# Substitutions in a minibinder against a UPF0033 domain-containing protein

The binder covered a mostly helical surface of its target, a UPF0033 domain-containing protein. This surface ran from a cysteine and proline in a loop, across aromatic and aliphatic side chains, to a charged rim of lysine, glutamate and arginine.

Target sequence: MKVEVCEVGLGRYKLEILGLPCPYPTLYTIKTLEEIREGEVLEVIFDNQPSTKTIQEAVIKRGHEVLSVERLNEALWRIVIKKTSPRK

Starting 92-residue minibinder: SSFFDFFEAFMQIFEIVQNGQGINDEQLFKFVKKIVDAFFENTGSKNKDKILKKIKKKAEKFLKKVKKTDDEKADEAFIEFFEKVLDIILDN

Co-folded model of the target and the binder:
Amino acid sequence: MKVEVCEVGLGRYKLEILGLPCPYPTLYTIKTLEEIREGEVLEVIFDNQPSTKTIQEAVIKRGHEVLSVERLNEALWRIVIKKTSPRK
Amino acid sequence: SSFFDFFEAFMQIFEIVQNGQGINDEQLFKFVKKIVDAFFENTGSKNKDKILKKIKKKAEKFLKKVKKTDDEKADEAFIEFFEKVLDIILDN
């Protein structure tokens, strides 16, 4: 099991969530998006296929922008999210 | 960080529910108070009480919903609960 966040560039972060079932990948994605600034980008890498839907639904509902959804290999997915704050 | 404490409190509730252990009113209030204390340490007690009541109401609604759903829909209910409490925190 692995949950790790690191900065991979200016205003760009990578969140890895491996070996955890729903709802963990979605919850960690929401948590990390609150900790970064508006306009910054979060790459989410995970190995739980049902989370491809739940992450997208949650981040869109919260007003963020999904930039890409990509299957990296047979076991891994990547969702790239731009933090936006349209709540007000 | 206070957001980490908030997240930890939510995960404790989830584990209790997922293990089939019921949660009583005392445990529920303890988790809700931990959330409010993490974010509203400098907030007056009357305003804290209002926030506590709002979050407790969401937690009670979540527990009722989970008792009526299967395990897959329990995950969705928990995400909704987390989001609703986060919205209360961000609005206050």

On the binder's first helix, Phe7, Met11 and Phe14 lay along target Pro23, Tyr24, Leu27, Tyr28 and Lys31, while Phe3 met target Lys31, Glu34 and Glu35. The fourth helix stretched from target Cys22, over Leu27 and Ile30, to Lys61 and Arg62. Below, residues belong to the binder unless identified as the target's.

All structures and binding effects described here were computed, and none was measured. Each mutant was built from the best design so far, called the reference, and compared with it.

## 1. Phe78 to Leu and Leu90 to Ile

Changing Phe78 to Leu and Leu90 to Ile was predicted to impair binding, so the starting design remained the reference. On the fourth helix, Phe78 had rested against target Leu27, whereas leucine only grazed target Pro23. Position 90 stayed marginal, making the lost ring the likelier cause.

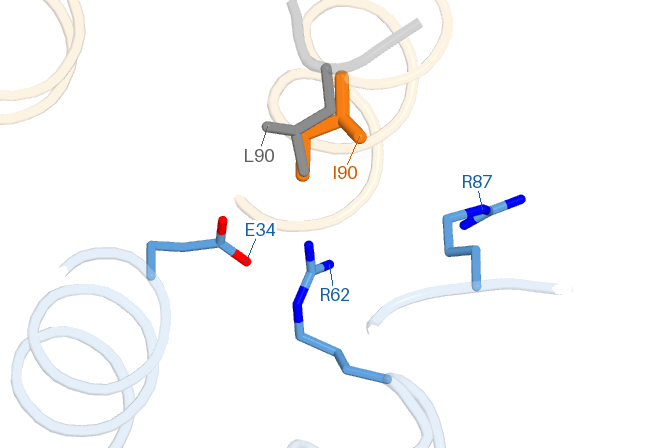
Leu90 to Ile near target Glu34, Arg62 and Arg87, with the old side chain gray, the new one orange and target residues blue. Throughout, dashed lines are the polar contacts of just the one model drawn; the text goes by what most predictions agree on, which may be fewer bonds.

## 2. Phe3 to Tyr and Met11 to Ser

Phe3 to Tyr with Met11 to Ser gave a large predicted loss and was discarded. The mutant could not be placed reliably on the target. Small, polar serine may have left target Tyr24 and Leu27 uncovered, but the new hydroxyl at position 3 could also have contributed.

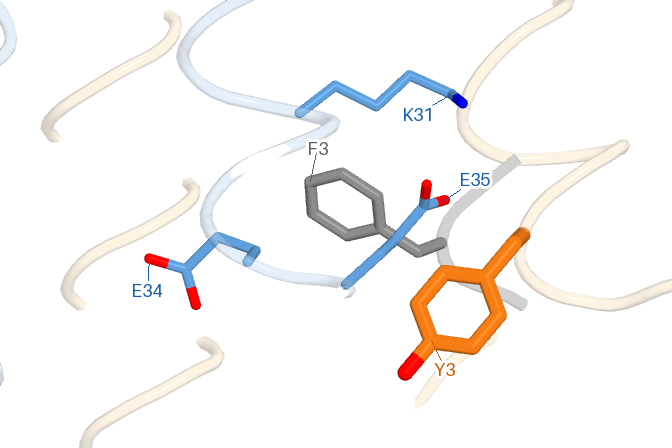
Phe3 to Tyr, overlaid on the reference pose, with target Lys31, Glu34 and Glu35.

## 3. Glu83 to Ile and Leu86 to Phe

With Glu83 to Ile and Leu86 to Phe, predicted binding was weaker, and the reference stood. Isoleucine touched target Ile30, Ala58 and Arg62 but could not keep glutamate's salt bridge to target Lys61. Phe86 retained target Glu34 and lost Arg62. The added nonpolar surface apparently failed to compensate at this charged rim.

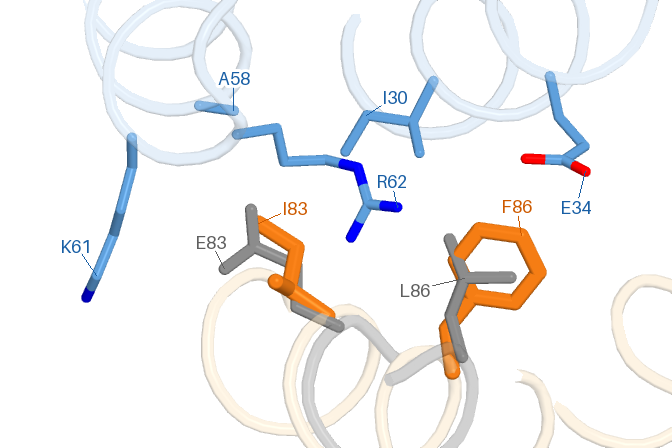
Glu83 to Ile and Leu86 to Phe among target Ile30, Glu34, Ala58, Lys61 and Arg62.

## 4. Phe4 to Asp, Asp75 to Ala and Glu76 to Leu

Together, Phe4 to Asp, Asp75 to Ala and Glu76 to Leu were predicted to improve binding, and this mutant became the reference. Phe4 had made no steady contact, whereas aspartate formed a salt bridge with target Lys31, despite lying near the like charge of target Glu35. Ala75 still met target Cys22 and Pro23, Leu76 brushed target Thr54, and Glu83 gained a bridge to target Arg62.

Both the new charge pairs and the removal of an acid beside a nonpolar loop were plausible contributors, though no substitution was tested alone.

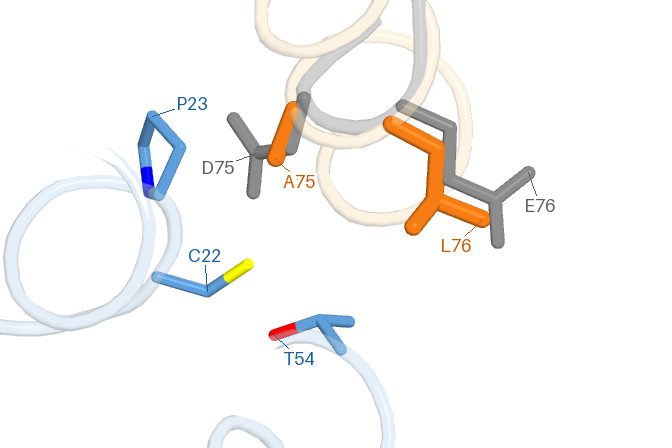
Asp75 to Ala and Glu76 to Leu beside target Cys22, Pro23 and Thr54.

## 5. Asp87 to Trp and Asp91 to Gln

The mutant carrying Asp87 to Trp and Asp91 to Gln was far inferior by the score and was dropped. These aspartates, near the end of the fourth helix, had paired with target Arg62 and Arg87, respectively. No dependable binding mode emerged, perhaps because both charges were gone or because tryptophan was too bulky.

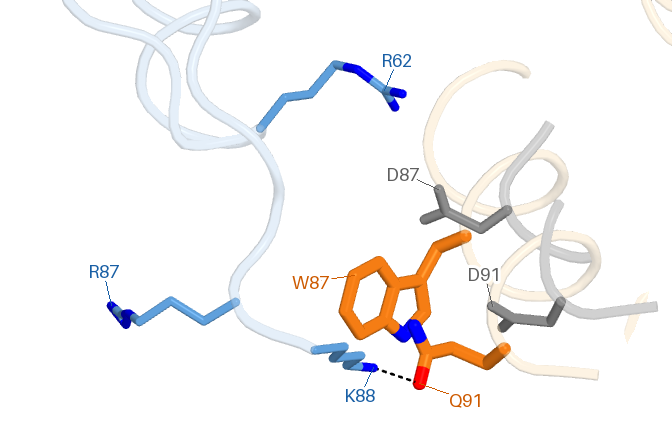
Asp87 to Trp and Asp91 to Gln with target Arg62, Arg87 and Lys88.

## 6. Phe82 to Ala and Leu90 to Met

Phe82 to Ala plus Leu90 to Met was predicted to be very harmful, and neither was kept. Phe82 had covered target Leu27 and Ile30, while Leu90 had touched target Arg87 at the periphery. The mutant's placement was uncertain, but shrinking a central ring to a methyl group would probably leave a cavity.

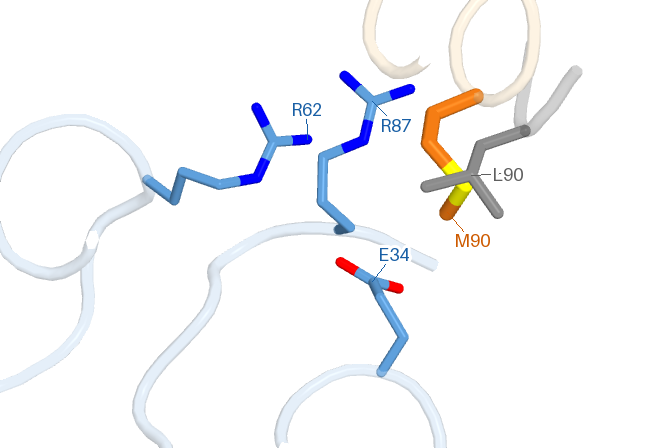
Leu90 to Met near target Glu34, Arg62 and Arg87.

## 7. Asp91 to Glu

Asp91 to Glu was predicted to be harmless but offered no gain, so aspartate stayed. The salt bridge to target Arg87 disappeared, as did the contact between Leu90 and that residue. This suggested that contacts with the target's tail contributed little.

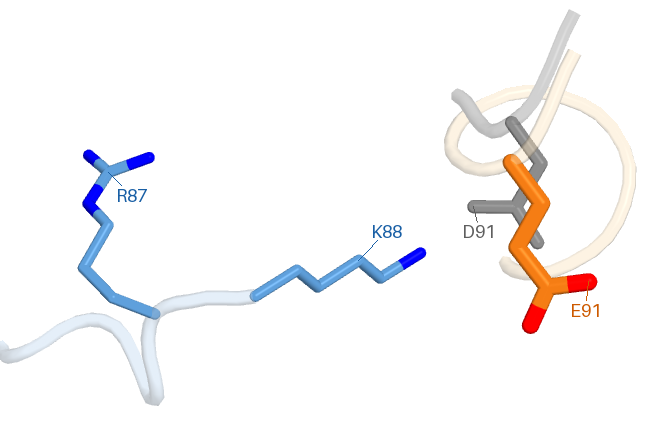
Asp91 to Glu beside target Arg87 and Lys88.

## 8. Phe7 to Ile

A predicted loss followed Phe7 to Ile, and phenylalanine was retained. Isoleucine reached the same target residues, Leu27, Tyr28 and Lys31, but elsewhere Phe14 lost target Tyr24 and Ala75 lost target Cys22. A flat ring may have seated the first helix better than a shorter, branched side chain.

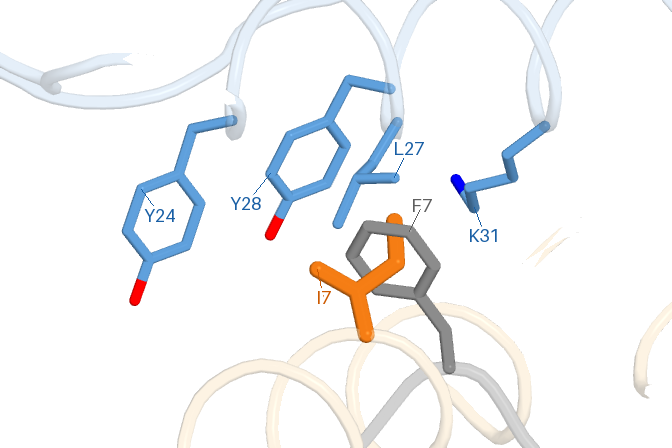
Phe7 to Ile among target Tyr24, Leu27, Tyr28 and Lys31.

## 9. Met11 to Phe and Phe14 to Ile

Combining Met11 to Phe with Phe14 to Ile weakened predicted binding, leaving the reference unchanged. Phe11 reached beyond target Tyr24 to Leu27 and Tyr28, and Ile14 kept target Pro23 and Tyr24. However, Phe7 lost target Tyr28, and Glu83 lost its bridge to target Arg62. Crowding at position 11 or removal of the ring at 14 could have been responsible.

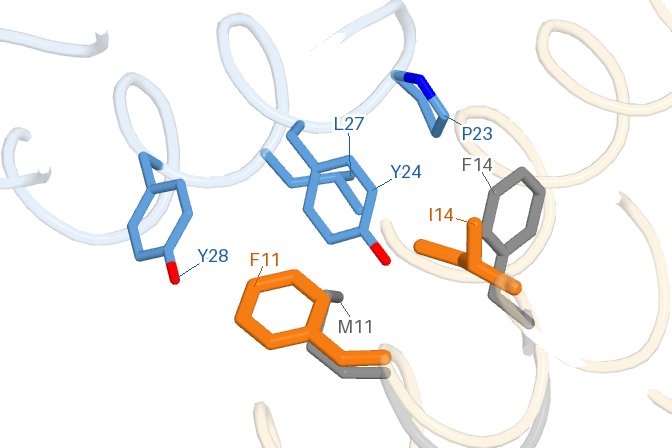
Met11 to Phe and Phe14 to Ile with target Pro23, Tyr24, Leu27 and Tyr28.

## 10. Phe14 to Tyr and Lys84 to Asp

The mutant with Phe14 to Tyr and Lys84 to Asp was superior by the score and became the reference. Tyrosine preserved the ring's contacts with target Pro23 and Tyr24, while position 84 had no steady target partner in either form. The contacts therefore did not explain the gain, although more negative charge on the fourth helix might have suited target Lys61 and Arg62.

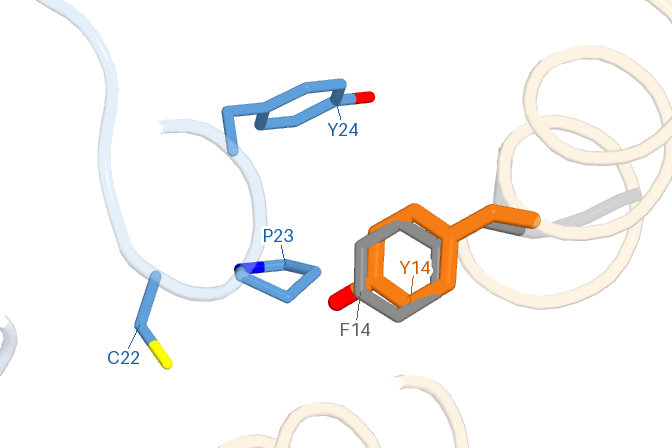
Phe14 to Tyr beside target Cys22, Pro23 and Tyr24.

## 11. Phe3 to Met, Ala75 to Asp and Glu83 to Leu

Phe3 to Met, Ala75 to Asp and Glu83 to Leu left predicted binding about the same, and the mutant was not adopted. Met3 kept target Glu34 and Glu35 but not Lys31, and position 75 kept its partners. Leu83 still met target Ile30 and exchanged salt bridges for packing against target Ala58 and Arg62. Opposing effects may have cancelled.

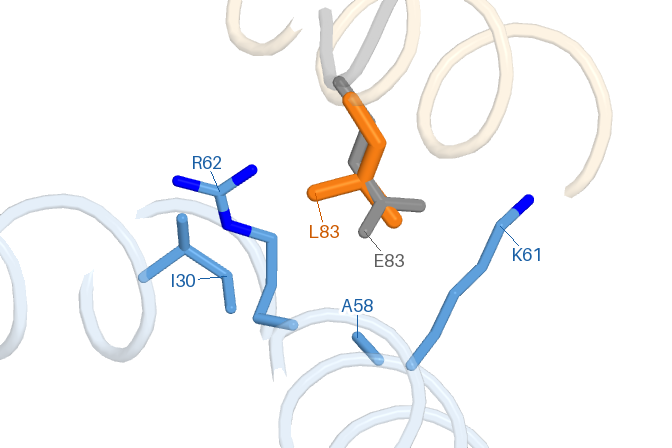
Glu83 to Leu among target Ile30, Ala58, Lys61 and Arg62.

## 12. Phe7 to Tyr, Ile79 to Gln and Leu86 to Gln

Predicted binding was much weaker after Phe7 to Tyr, Ile79 to Gln and Leu86 to Gln, and the reference was kept. No reliable complex was obtained. Each substitution put a polar group at a packing position, including that of Ile79 against target Pro23 and Thr26, and burying such groups was probably costly.

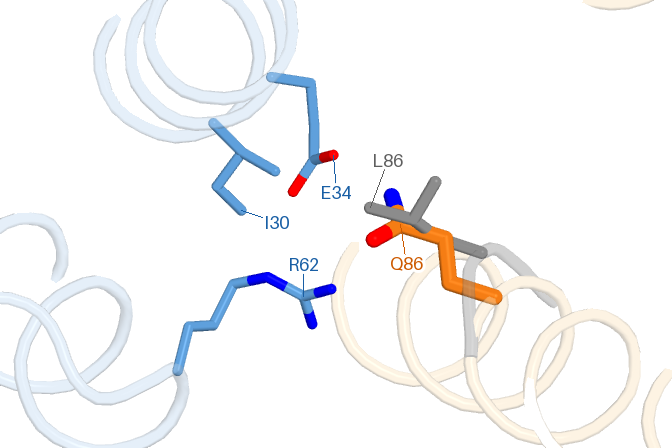
Leu86 to Gln, overlaid on the reference pose, with target Ile30, Glu34 and Arg62.

## 13. Phe78 to Leu, Ile79 to Val and Leu86 to Ile

Phe78 to Leu, Ile79 to Val and Leu86 to Ile produced a large predicted loss and were set aside. These positions lost target Leu27, Pro23 and Arg62, respectively, and Glu83 no longer bridged to target Arg62. All three remained hydrophobic, which suggested that reach and shape also mattered along the fourth helix.

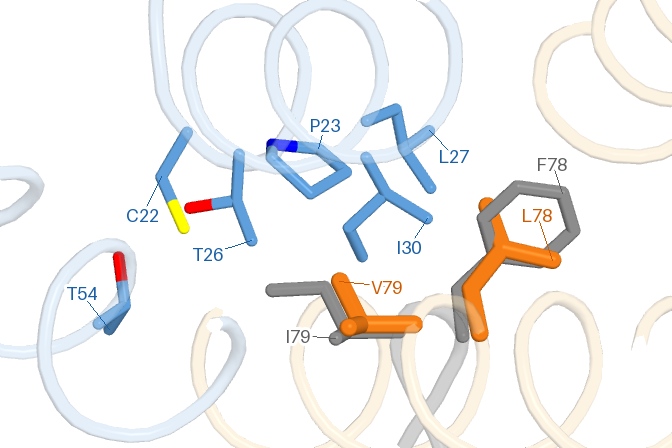
Phe78 to Leu and Ile79 to Val with target Cys22, Pro23, Thr26, Leu27, Ile30 and Thr54.

## 14. Ala38 to Gly

Ala38 to Gly was predicted to be neutral and was not carried forward. Neither residue at this second-helix position made steady contact with the target. A new salt bridge between binder Asp87 and target Arg87 brought no evident benefit.

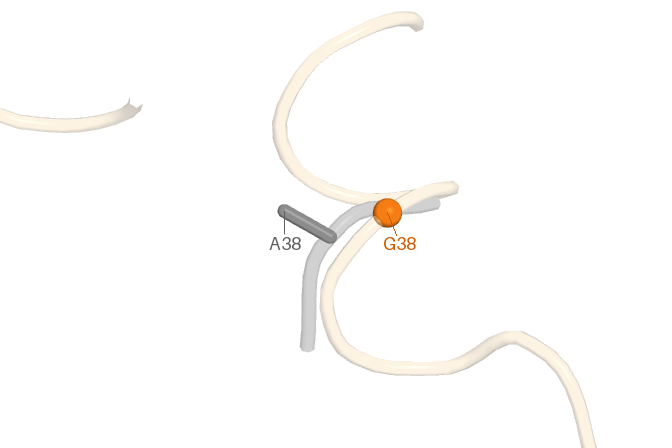
Ala38 to Gly, with no target residue close enough to be drawn.

## 15. Met11 to Trp

Met11 to Trp was predicted to impair binding severely, so methionine stayed. Tryptophan kept target Tyr24 and Leu27 and added Tyr28, while the distant bridge from Glu83 to target Arg62 was lost. The same bridge had vanished in mutant 9, suggesting that a rigid ring here shifted the binder where flexible methionine could adapt.

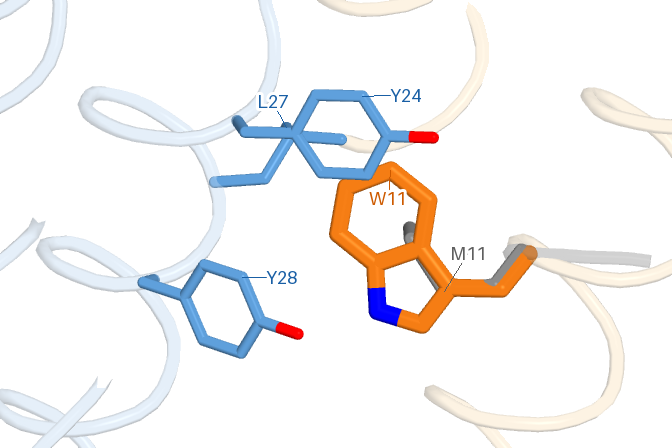
Met11 to Trp beside target Tyr24, Leu27 and Tyr28.

## 16. Phe3 to Val, Tyr14 to Phe and Glu83 to Arg

The combination of Phe3 to Val, Tyr14 to Phe and Glu83 to Arg was far inferior by the score and was rejected. Its binding mode could not be assigned with confidence. Arginine would face the like charges of target Lys61 and Arg62, so repulsion was a plausible cause, though the other substitutions could not be excluded.

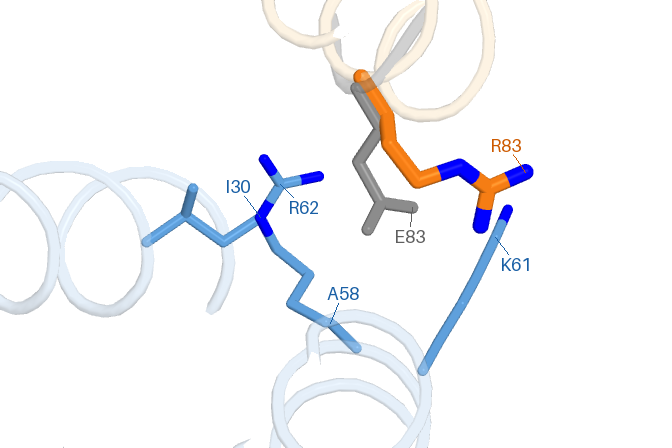
Glu83 to Arg, overlaid on the reference pose, with target Ile30, Ala58, Lys61 and Arg62.

## 17. Phe3 to Met

On its own, Phe3 to Met gave a predicted gain and entered the reference. Methionine met target Lys31, Glu34 and Glu35, as phenylalanine had, so the contacts alone offered no explanation. Its flexible chain may have fitted their aliphatic stems better. The result hinted that the other substitutions in mutant 11 had together offset this benefit.

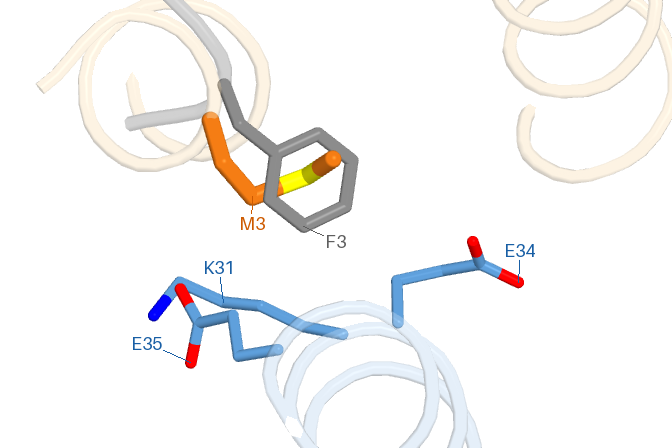
Phe3 to Met beside target Lys31, Glu34 and Glu35.

## 18. Phe82 to Leu, Glu83 to Ile and Asp87 to Leu

Phe82 to Leu, Glu83 to Ile and Asp87 to Leu were jointly predicted to be very harmful, and the reference stood. The binder's position became uncertain. The mutant lacked both a central ring and the acids paired with target Lys61 and Arg62, and either loss could have contributed.

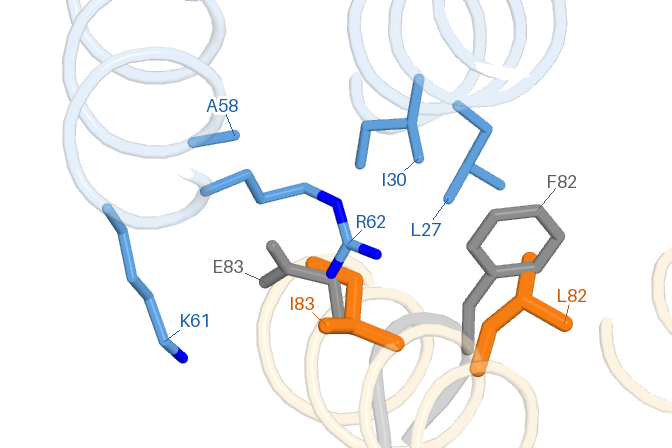
Phe82 to Leu and Glu83 to Ile, overlaid on the reference pose, with target Leu27, Ile30, Ala58, Lys61 and Arg62.

## 19. Phe82 to Leu

Phe82 to Leu alone weakened predicted binding and was not kept. Leucine still touched target Leu27 and Ile30, but Phe7 exchanged target Leu27 for Ile30, and Met3 lost target Lys31 and Glu35. The first helix seemed to have shifted around the smaller side chain. The loss was milder than in mutant 18, implying that replacing the two acids there had carried a further cost.

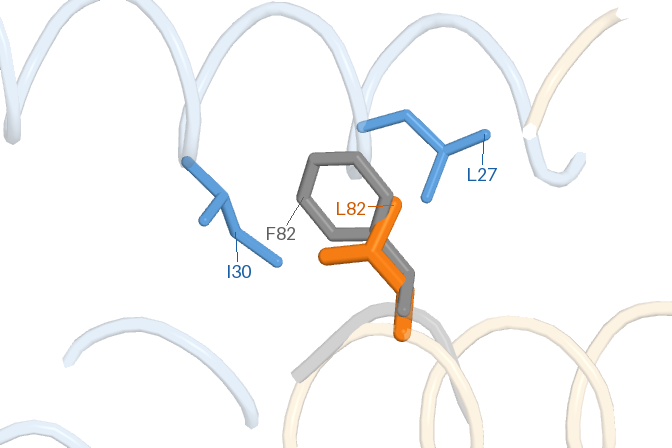
Phe82 to Leu beside target Leu27 and Ile30.

## The final design and the target's preferences

The best design was mutant 17, whose predicted binding was far stronger than that of the starting design and whose interface was modelled with confidence. It carried Phe3 to Met, Phe4 to Asp, Phe14 to Tyr, Asp75 to Ala, Glu76 to Leu and Lys84 to Asp.

Final sequence: SSMDDFFEAFMQIYEIVQNGQGINDEQLFKFVKKIVDAFFENTGSKNKDKILKKIKKKAEKFLKKVKKTDDEKAALAFIEFFEDVLDIILDN

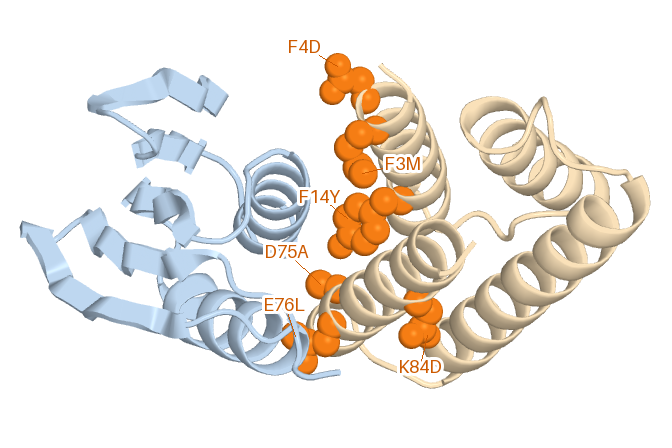
The final complex, with the target pale blue, the binder pale orange and side chains that differ from the start as orange spheres.

The predictions favored an aromatic core over target Leu27, Tyr28 and Ile30. Single substitutions supported Phe7 and Phe82, while support for Phe78 and the aliphatic Ile79 and Leu86 came only from combined mutants. Flexible methionine was preferred at positions 3 and 11. Beside target Pro23, the best design held a ring at 14 and a small nonpolar residue at 75, although neither was tested alone.

Around this core, the predictions favored designs with acids facing the target's basic residues: Asp4 toward target Lys31, and Glu83 and Asp87 toward the target's Lys61 and Arg62 patch. Leucine at 83 was tolerated in one combination, and salt bridges to the target's tail appeared dispensable. The changes to avoid, by these predictions, were smaller or more polar side chains in the core, bulky rings at 11, loss of both acids at 83 and 87, and probably a positive charge at 83.